# Mutating a minibinder against a DUF4166 protein

The target is a DUF4166 domain-containing protein from Rhodanobacteraceae.

Target sequence: MRASGPQPERADDSGGTRSAPPLWPRLLDPAALAALPPRVRRLHCDARPCRHAGTVTVERGSGRAARLAAALLRLPPAGTHALQVEIAAEAHGERWSRRFGAVPLASRLAVRDGRLIERIGIATLGFRLTAAADGLRWQAESLSIGGIALPRRGFDVAAFEYERAGRYRFEVTVRVAPFGLLIAYAGSLDVD

Starting binder: PSAFARFFSRLARRLRRDGDFESRFLRRVRRAFSEFGDDPGYERFLRLFRRNPLAALAALAAS

Co-folded model of the target and the binder:
């Protein structure tokens, strides 16, 4: 009955359109995505482009070399800022355009060999991601400046994204030996 | 040599071979010194950098 008589199967227009798969499903399997808190999952999996607003508090390392290194890398200044985030799809990943008050910080995200690659200015990081019911953790496995890798024991860059009190929240720390802490920031975004 | 010595040696080599990268790097260093109100510090860095990029990078990291 069905094989001989049905109307022409409706063409699936999504099958006829070439588009790159979204970034985050290429990094995390479906069970890992489903385990994330809802607002963390929405920020990463909702349609692009998107915009989110919130607040962020930035701390900078206190030593002169650390402050010079952070300025060299154009990291945002210390203080509490309004935060704006725009996320746009690209052919091979995403662009995240952040504004810490008036100060921009943009990065491009891609996948290489199952790892998240983030390019920010002259820095490139490779991250391992861990998704769980309490949130999404990023742990840097590589850092290069101007295409030149730092030794693995020369840095500790980590991020944690979670949900608390009905809000999406994040914490980021960047430590680079011998400077110690370069920057730490934490905040929230309005993610529906 | 230390892991930082190897890193700075490789960075110095790239700076010598890639003028566009050198320009971007020096602009970032100048901006960093300007943020501290230390334009004389940048001029001292630049004079050393012109003679010996590796020594200048090492001095920057030690400040």
């Amino acid at each position: 009955m069905r094989a001989s008589g049905p109307q022409p199967e409706r063409a699936d227009d999504s099958g006829g359109t070439r588009s790159a798969p979204p970034l985050w499903p290429r990094l995390l399997d479906p069970a890992a995505l489903a385990a994330l808190p809802p607002r963390v999952r929405r920020l990463h999996c909702d349609a692009r482009p998107c915009r989110h607003a919130g607040t962020v508090t930035v701390e900078r390392g206190s030593g002169r070399a650390a402050r010079l290194a952070a300025a060299l890398l154009r990291l945002p200044p210390a203080g509490t800022h309004a935060l704006q985030v725009e996320i746009a799809a690209e052919a091979h990943g995403e662009r995240w355009s952040r504004r810490f008050g008036a100060v921009p910080l943009a990065s491009r995200l891609a996948v290489r060999d199952g790892r998240l690659i983030e390019r920010i200015g002259i820095a490139t990081l490779g991250f391992r991601l861990t998704a769980a019911a309490d949130g999404l953790r990023w742990q840097a496995e590589s850092l290069s400046i101007g295409g030149i890798a730092l030794p693995r024991r020369g840095f500790d860059v980590a991020a944690f994204e979670y949900e608390r009190a009905g809000r999406y929240r994040f914490e980021v720390t960047v430590r680079v030996a011998p400077f110690g802490l370069l920057i730490a920031y934490a905040g929230s975004l309005d993610v529906d | 040599p230390s892991a930082f010595a190897r890193f700075f040696s490789r960075l110095a080599r790239r700076l010598r071979r890639d003028g566009d990268f050198e320009s971007r790097f020096l602009r970032r260093v100048r901006r960093a010194f300007s943020e501290f109100g230390d334009d004389p510090g940048y001029e001292r860095f630049l004079r050393l950098f012109r003679r010996n990029p590796l020594a200048a990078l090492a001095a920057l990291a030690a400040s």

Every structure and outcome here comes from computational prediction, not from an assay.

## Trial 1

Q: Binder F7 rests on target I145 and I148 through L150, F33 grazes target R64 and L68, and F36 contacts target R64, R67 and L68. Does F7→M/F33→N/F36→Y leave predicted binding unchanged?

A: No, it falls sharply, and no reliable pose emerges. Losing two aromatic rings may strip away hydrophobic packing, though the three effects can't be separated.

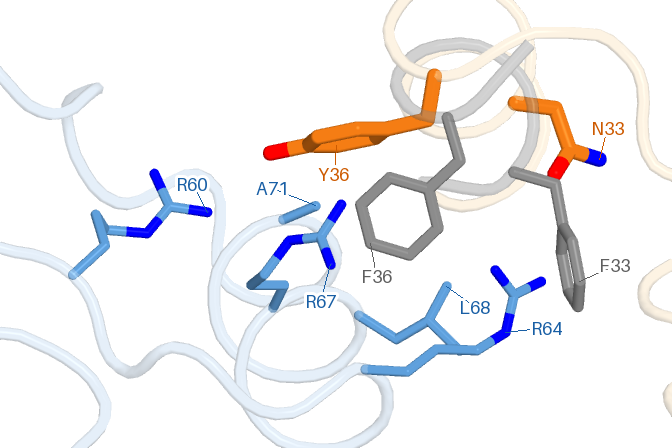
F36→Y/F33→N overlaid on the earlier pose near target R64, R67 and L68, with old side chains gray, new ones orange and target residues blue. Dashes in these pictures mark polar contacts in a single prediction; some don't hold up in repeat predictions, and the text doesn't count them.

## Trial 2

Q: Binder A32 sits against target A71, which binder E35 only brushes. Is A32→Q/E35→Q predicted to bind more tightly than the starting design?

A: No, far less tightly, with no dependable pose. Glutamine may be too long for the space alanine occupies.

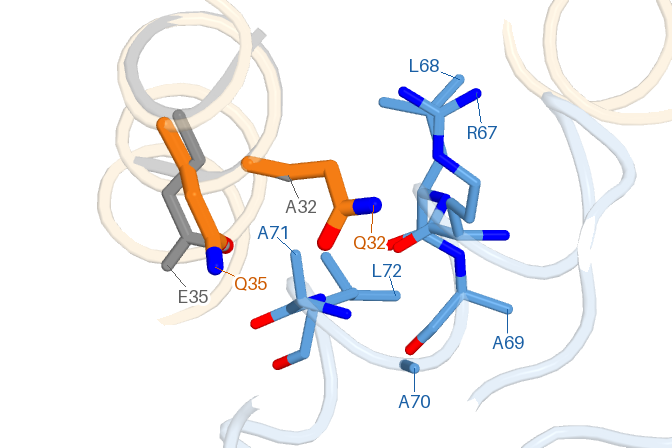
A32→Q/E35→Q overlaid on the earlier pose near target A71 and L72.

## Trial 3

Q: Binder L11 contacts target I148, while F33 and L60 graze target L68. Does L11→M/F33→Y/L60→D leave predicted affinity intact?

A: No, it drops steeply, and the binder can't be placed confidently. One suspect is the aspartate, whose charge would be costly to bury beside a leucine.

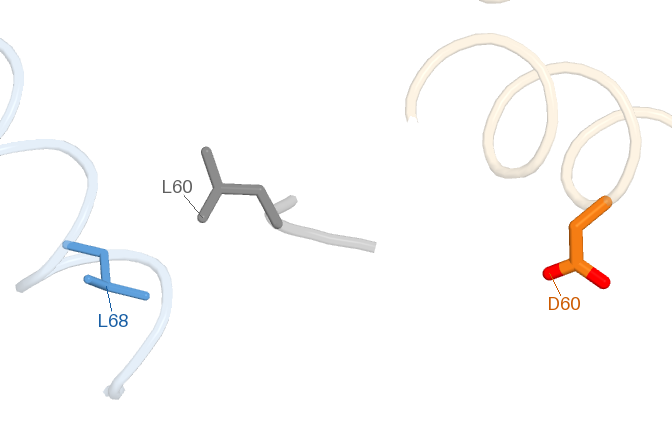
L60→D overlaid on the earlier pose beside target L68.

## Trial 4

Q: Binder F25 leans on target L72, and E35 skims target A71. Does F25→Y/E35→L improve predicted binding?

A: No, it is much worse, and the pose becomes uncertain. Tyrosine's hydroxyl may suit a greasy contact poorly, but the leucine could also be responsible.

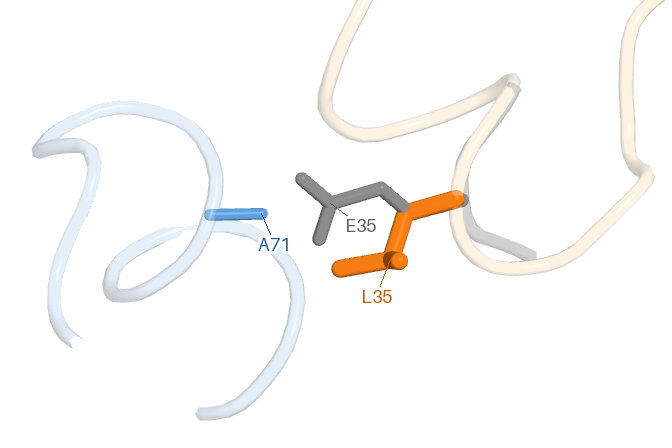
E35→L overlaid on the earlier pose beside target A71.

## Trial 5

Q: Binder F4 covers target A177 and P178, and L11 meets target I148. How would you describe the predicted impact of F4→E/L11→F?

A: Positive, most likely, and this becomes the best design so far. Binder E4 keeps only the contact with target P178, while F11 reaches target I145 as well as I148. A broad ring spanning those isoleucines plausibly outweighs the loss, though neither mutation is tried alone.

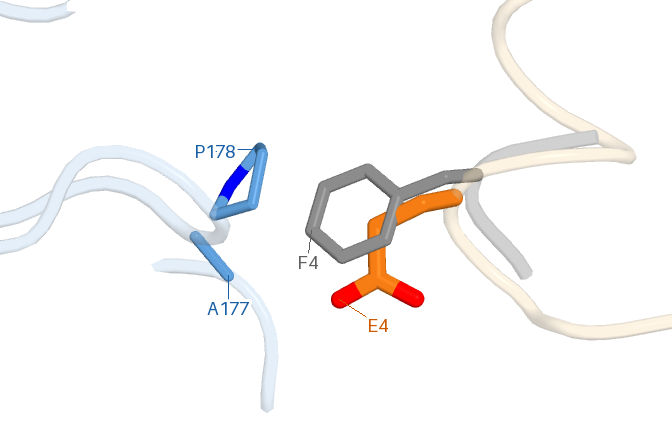
F4→E beside target A177 and P178.

## Trial 6

Q: Binder F21 lies against target G146, and S63 lightly touches target R64, A65 and L68. Can I add F21→L/S63→V without expecting to lose binding?

A: No, predicted binding drops heavily, leaving no trustworthy pose. Glycine exposes backbone that a flat ring may cover better than leucine does, although valine's share is unknown.

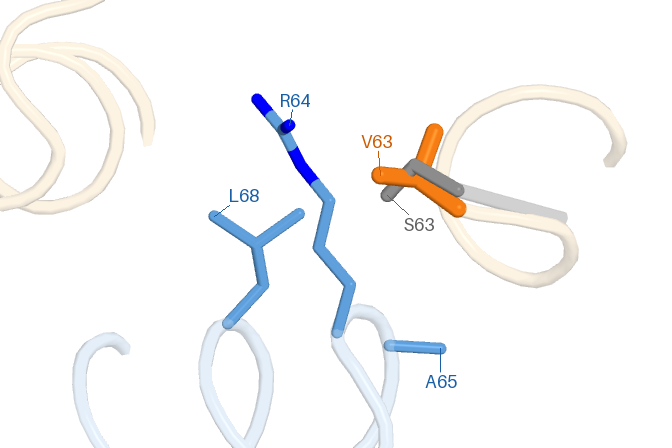
S63→V near target R64, A65 and L68.

## Trial 7

Q: Binder A32 and E35 both face target A71, the former closely and the latter loosely. Does A32→I/E35→F leave predicted binding unchanged?

A: No, it goes far down, without a convincing pose. Polar and hydrophobic replacements at binder position 32 have now both fared badly, suggesting limited room, but position 35 changes each time too.

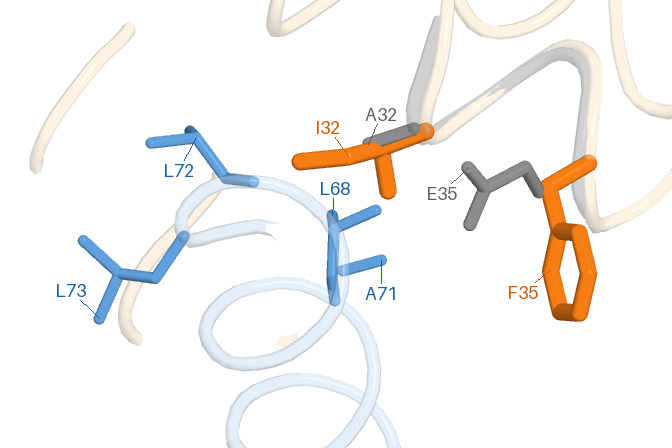
A32→I/E35→F overlaid on the earlier pose near target L68, A71 and L72.

## Trial 8

Q: Binder F7 lies along target I148, A149 and L150, and F36 against target R67 and L68. Is F7→W/F36→Y predicted to bind more tightly than the best design so far?

A: No, far less tightly, and no pose is reliable. Both side chains grow and may crowd their sites. F36→Y also appears in trial 1, again in company.

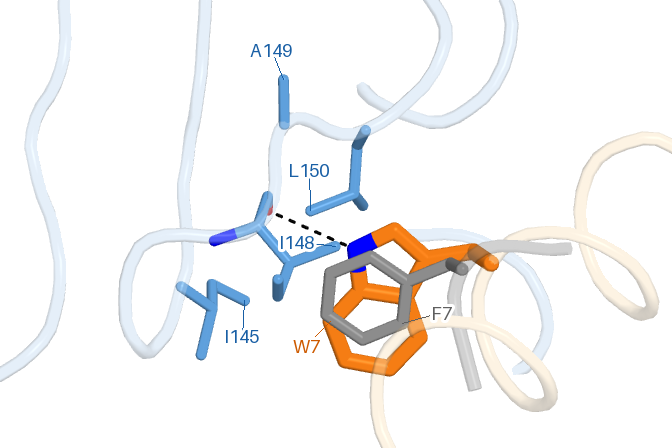
F7→W beside target I145, I148, A149 and L150.

## Trial 9

Q: Binder A3 touches target P151, R10 rests on target I148, and A32 meets target A71. Does A3→V/R10→K/A32→E leave predicted affinity intact?

A: No, it falls a long way, and the complex has no clear arrangement. Binder position 32 has again been enlarged, which fits the crowding explanation without proving it.

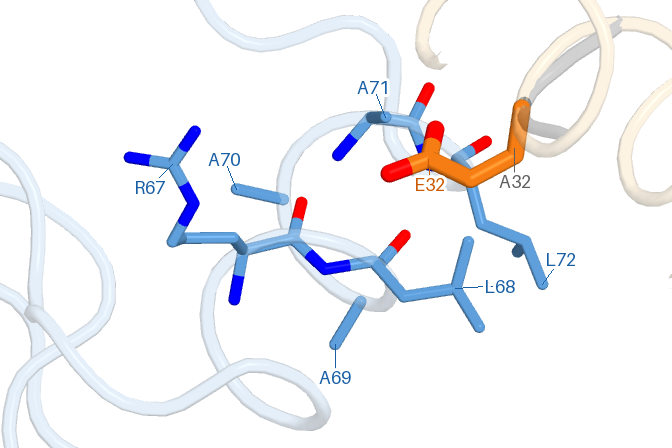
A32→E overlaid on the earlier pose near target L68, A71 and L72.

## Trial 10

Q: Binder F7 presses on target I148 through L150, and E35 brushes target A71. Does F7→Y/E35→A improve predicted binding?

A: No, it is worse. Binder Y7 keeps the ring's contacts and hydrogen bonds to the backbone of target I145. However, binder F11 loses its packing on that residue, and A35 makes no lasting contact. The new bond may come at the expense of better hydrophobic packing.

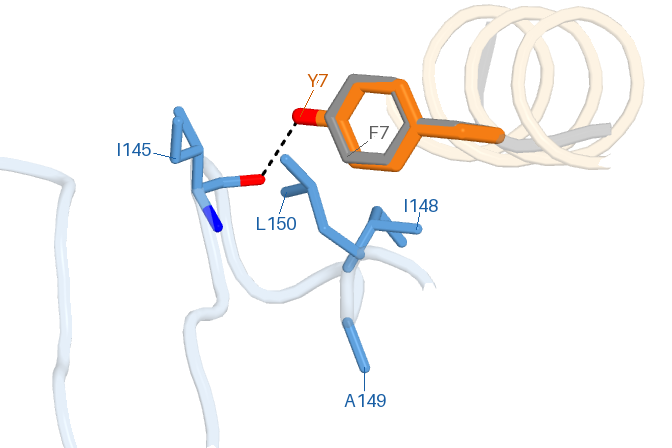
F7→Y beside target I145, I148, A149 and L150.

## Trial 11

Q: Binder P1 has no stable contact, F36 meets target R67 and L68, and L60 grazes target A65, L68 and L72. What is the predicted impact of P1→D/F36→L/L60→I?

A: Strongly positive, most likely, so all three join F4→E/L11→F in the best design so far. Binder L36 adds target R64 to its contacts, I60 settles onto target L68, and S63 now rests on target R64. Binder D1 has no stable partner. The aliphatic side chains may let the binder seat more snugly on this target helix, though no single mutation can claim the gain.

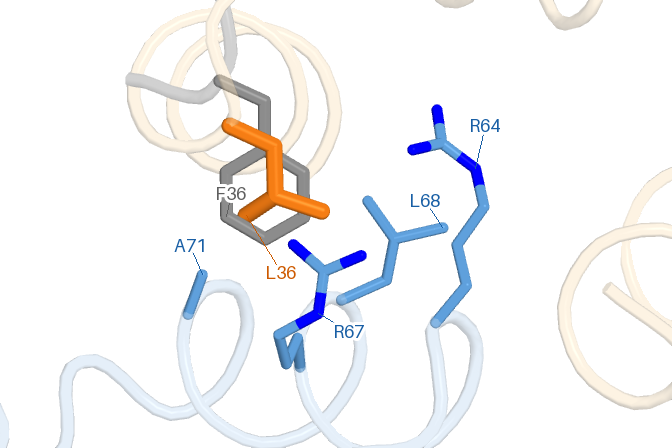
F36→L beside target R64, R67 and L68.

## Trial 12

Q: Binder A3 contacts target P151, and F33 now rests on target L68. Can I add A3→E/F33→W without expecting to lose binding?

A: No, predicted binding drops. Both new residues keep the same partners, and binder V29 even gains packing on target L72, so the contacts don't explain the decline.

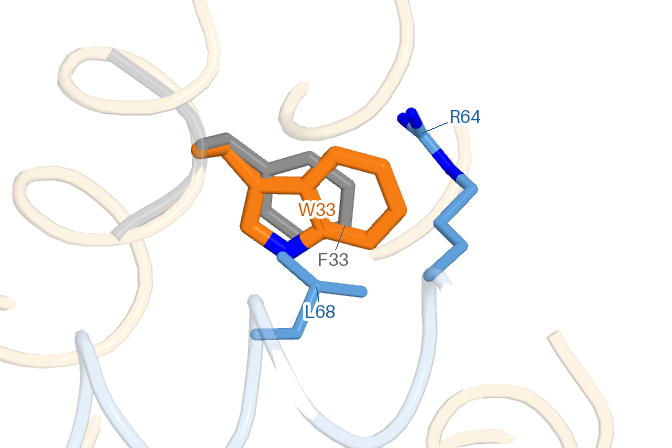
F33→W near target R64 and L68.

## Trial 13

Q: Binder V29 skims target L72, and S63 touches target R64. Does V29→S/S63→L leave predicted binding unchanged?

A: Yes, essentially, and the mutations are not kept. Binder S29 still skims target L72, and L63 extends to target A65 and L68, but binder F25 loses its hold on target L72. The gain and loss may cancel.

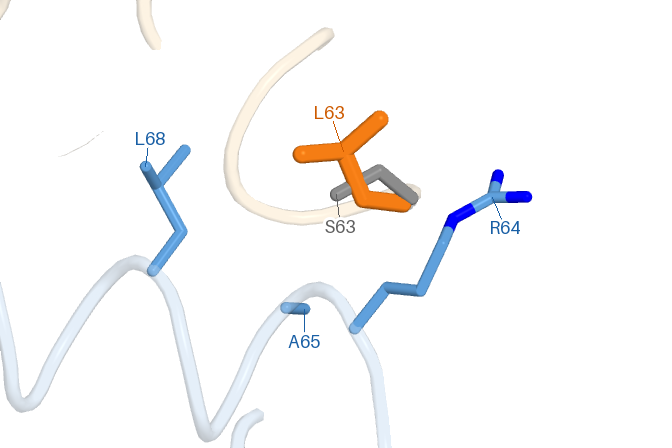
S63→L beside target R64, A65 and L68.

## Trial 14

Q: Binder V29 grazes target L72, while L36 nestles against target R64, R67 and L68. Is V29→Y/L36→S predicted to bind more tightly than the best design so far?

A: No, far less tightly, with no credible pose. Serine probably can't replace leucine's packing against target L68 and the arginines' hydrocarbon stems, and tyrosine may add crowding.

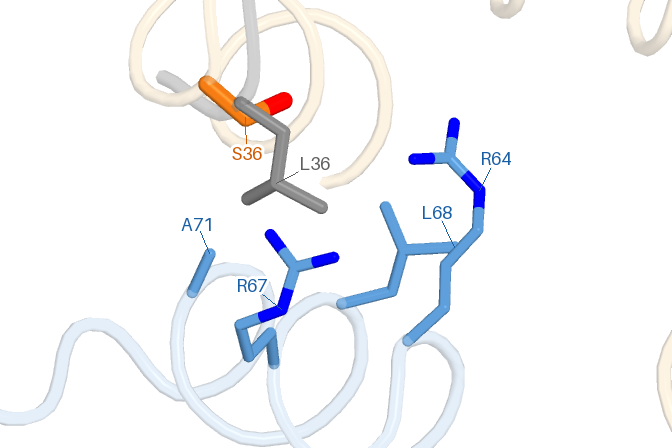
L36→S overlaid on the earlier pose near target R64, R67 and L68.

## Trial 15

Q: Binder R28 hydrogen bonds to the backbone of target L72 and contacts target I122 and the like-charged R74. Binder D39 and P40 have no lasting contacts. Does R28→M/D39→E/P40→A leave predicted affinity intact?

A: Yes, it is about the same, so the best design so far stays. Binder M28 lies on target L72 and I122, E35 closes on target A71, and E39 and A40 remain uninvolved. New packing and reduced repulsion may offset the lost hydrogen bond.

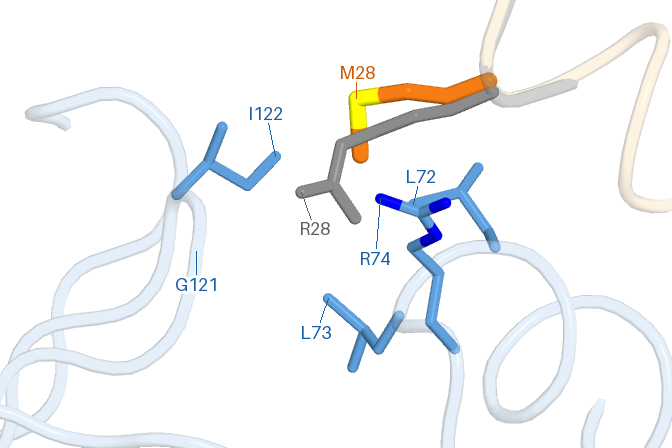
R28→M near target L72, R74 and I122.

## Trial 16

Q: Binder E4 touches target P178, and R14 hydrogen bonds to the backbone of target G146. Does E4→I/R14→K improve predicted binding?

A: Yes, it goes up, and both mutations are carried forward. Binder I4 moves to target P151, while K14 keeps the hydrogen bond and also leans on target I148. Binder F8 takes over target P178, and D1 forms a salt bridge with target R153. A better fit along the binder's first helix probably accounts for the gain.

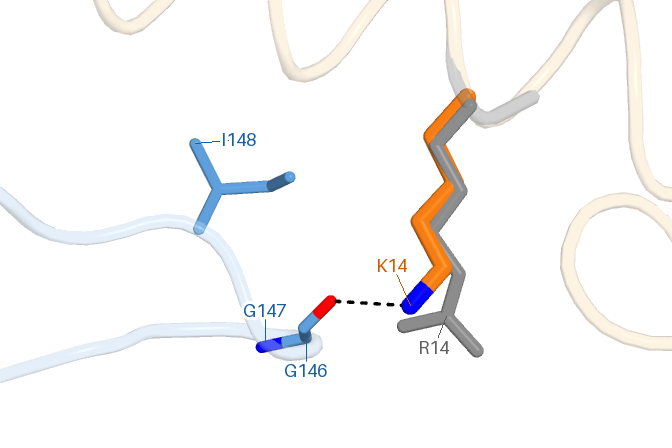
R14→K beside target G146, G147 and I148.

## Trial 17

Q: Binder R31 sits near the like-charged target R74, and S63 rests on target R64. How would you describe the predicted impact of R31→D/S63→L?

A: Negligible, most likely, and neither is kept. Binder D31 forms a salt bridge with target R74, and L63 again adds target A65 and L68. Binder I4 also reaches target A177, and A32 reaches target L68. Exposed salt bridges often gain little over contact with water, but why the extra packing doesn't help is unclear.

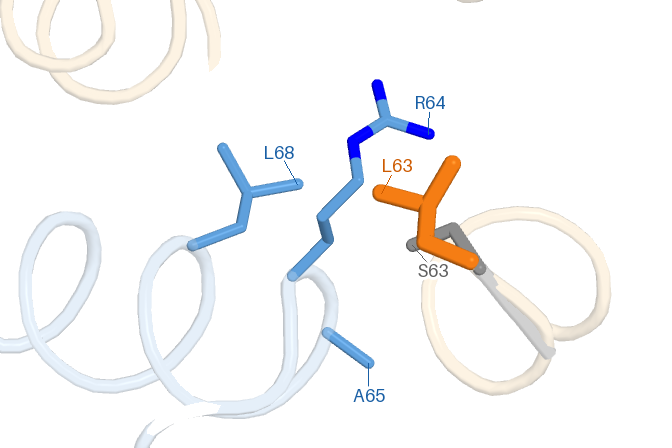
S63→L next to target R64, A65 and L68.

## Trial 18

Q: Binder F8 covers target P178, and E35 brushes target A71. Can I add F8→W/E35→R without expecting to lose binding?

A: No, predicted binding drops sharply. Binder W8 shifts to target F179, which loses its contact with binder A61. Binder R35 only grazes target L75, and V29 gains packing on target L72. The larger ring may disrupt its neighbors, and another positive charge may be unwelcome near the target's arginines.

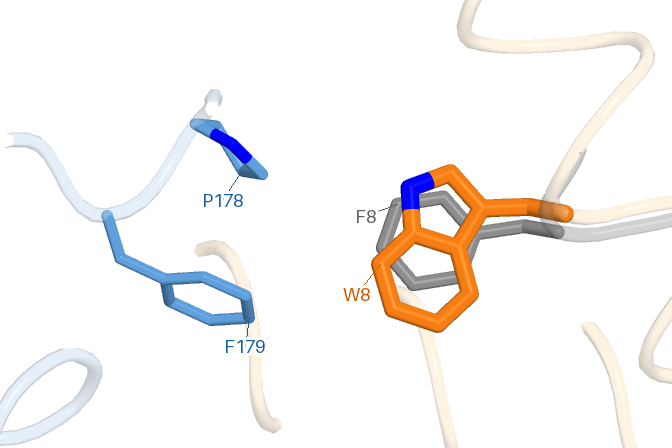
F8→W beside target P178 and F179.

## The best design and what this target wants

The best design comes from trial 16. It differs from the start by P1→D/F4→I/L11→F/R14→K/F36→L/L60→I and is predicted to bind far better, with a confidently modelled interface.

Final binder: DSAIARFFSRFARKLRRDGDFESRFLRRVRRAFSELGDDPGYERFLRLFRRNPLAALAAIAAS

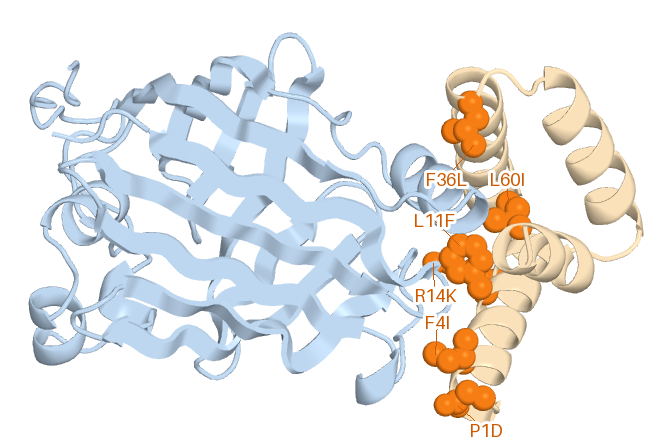
The final complex, with the target pale blue, the binder pale orange and side chains that differ from the start as orange spheres.

The predictions favor hydrophobic packing on two target patches, though mutations always came in groups, so each preference is an inference. On the first patch, they favor phenylalanines at binder positions 7 and 11 over target I145 and I148, at 8 on target P178, and at 21 on target G146. Binder A3 and I4 cover target P151, K14 bonds to the backbone of target G146, and D1 pairs with target R153.

On the second patch, the helix from target R64 to L72, they favor binder F25 and F33, a small residue at 32, and aliphatic side chains at 36 and 60. Binder D38 pairs with target R64. Binder position 28 tolerates methionine and 63 tolerates leucine, while relieving the repulsion with target R74 brings no clear predicted gain.

The predictions argue against enlarging binder A32, swapping interface phenylalanines for tyrosine or tryptophan, and putting polar residues at 36 or 60. Binder E35 also seems best left alone, since every variant that changes it is predicted to bind worse.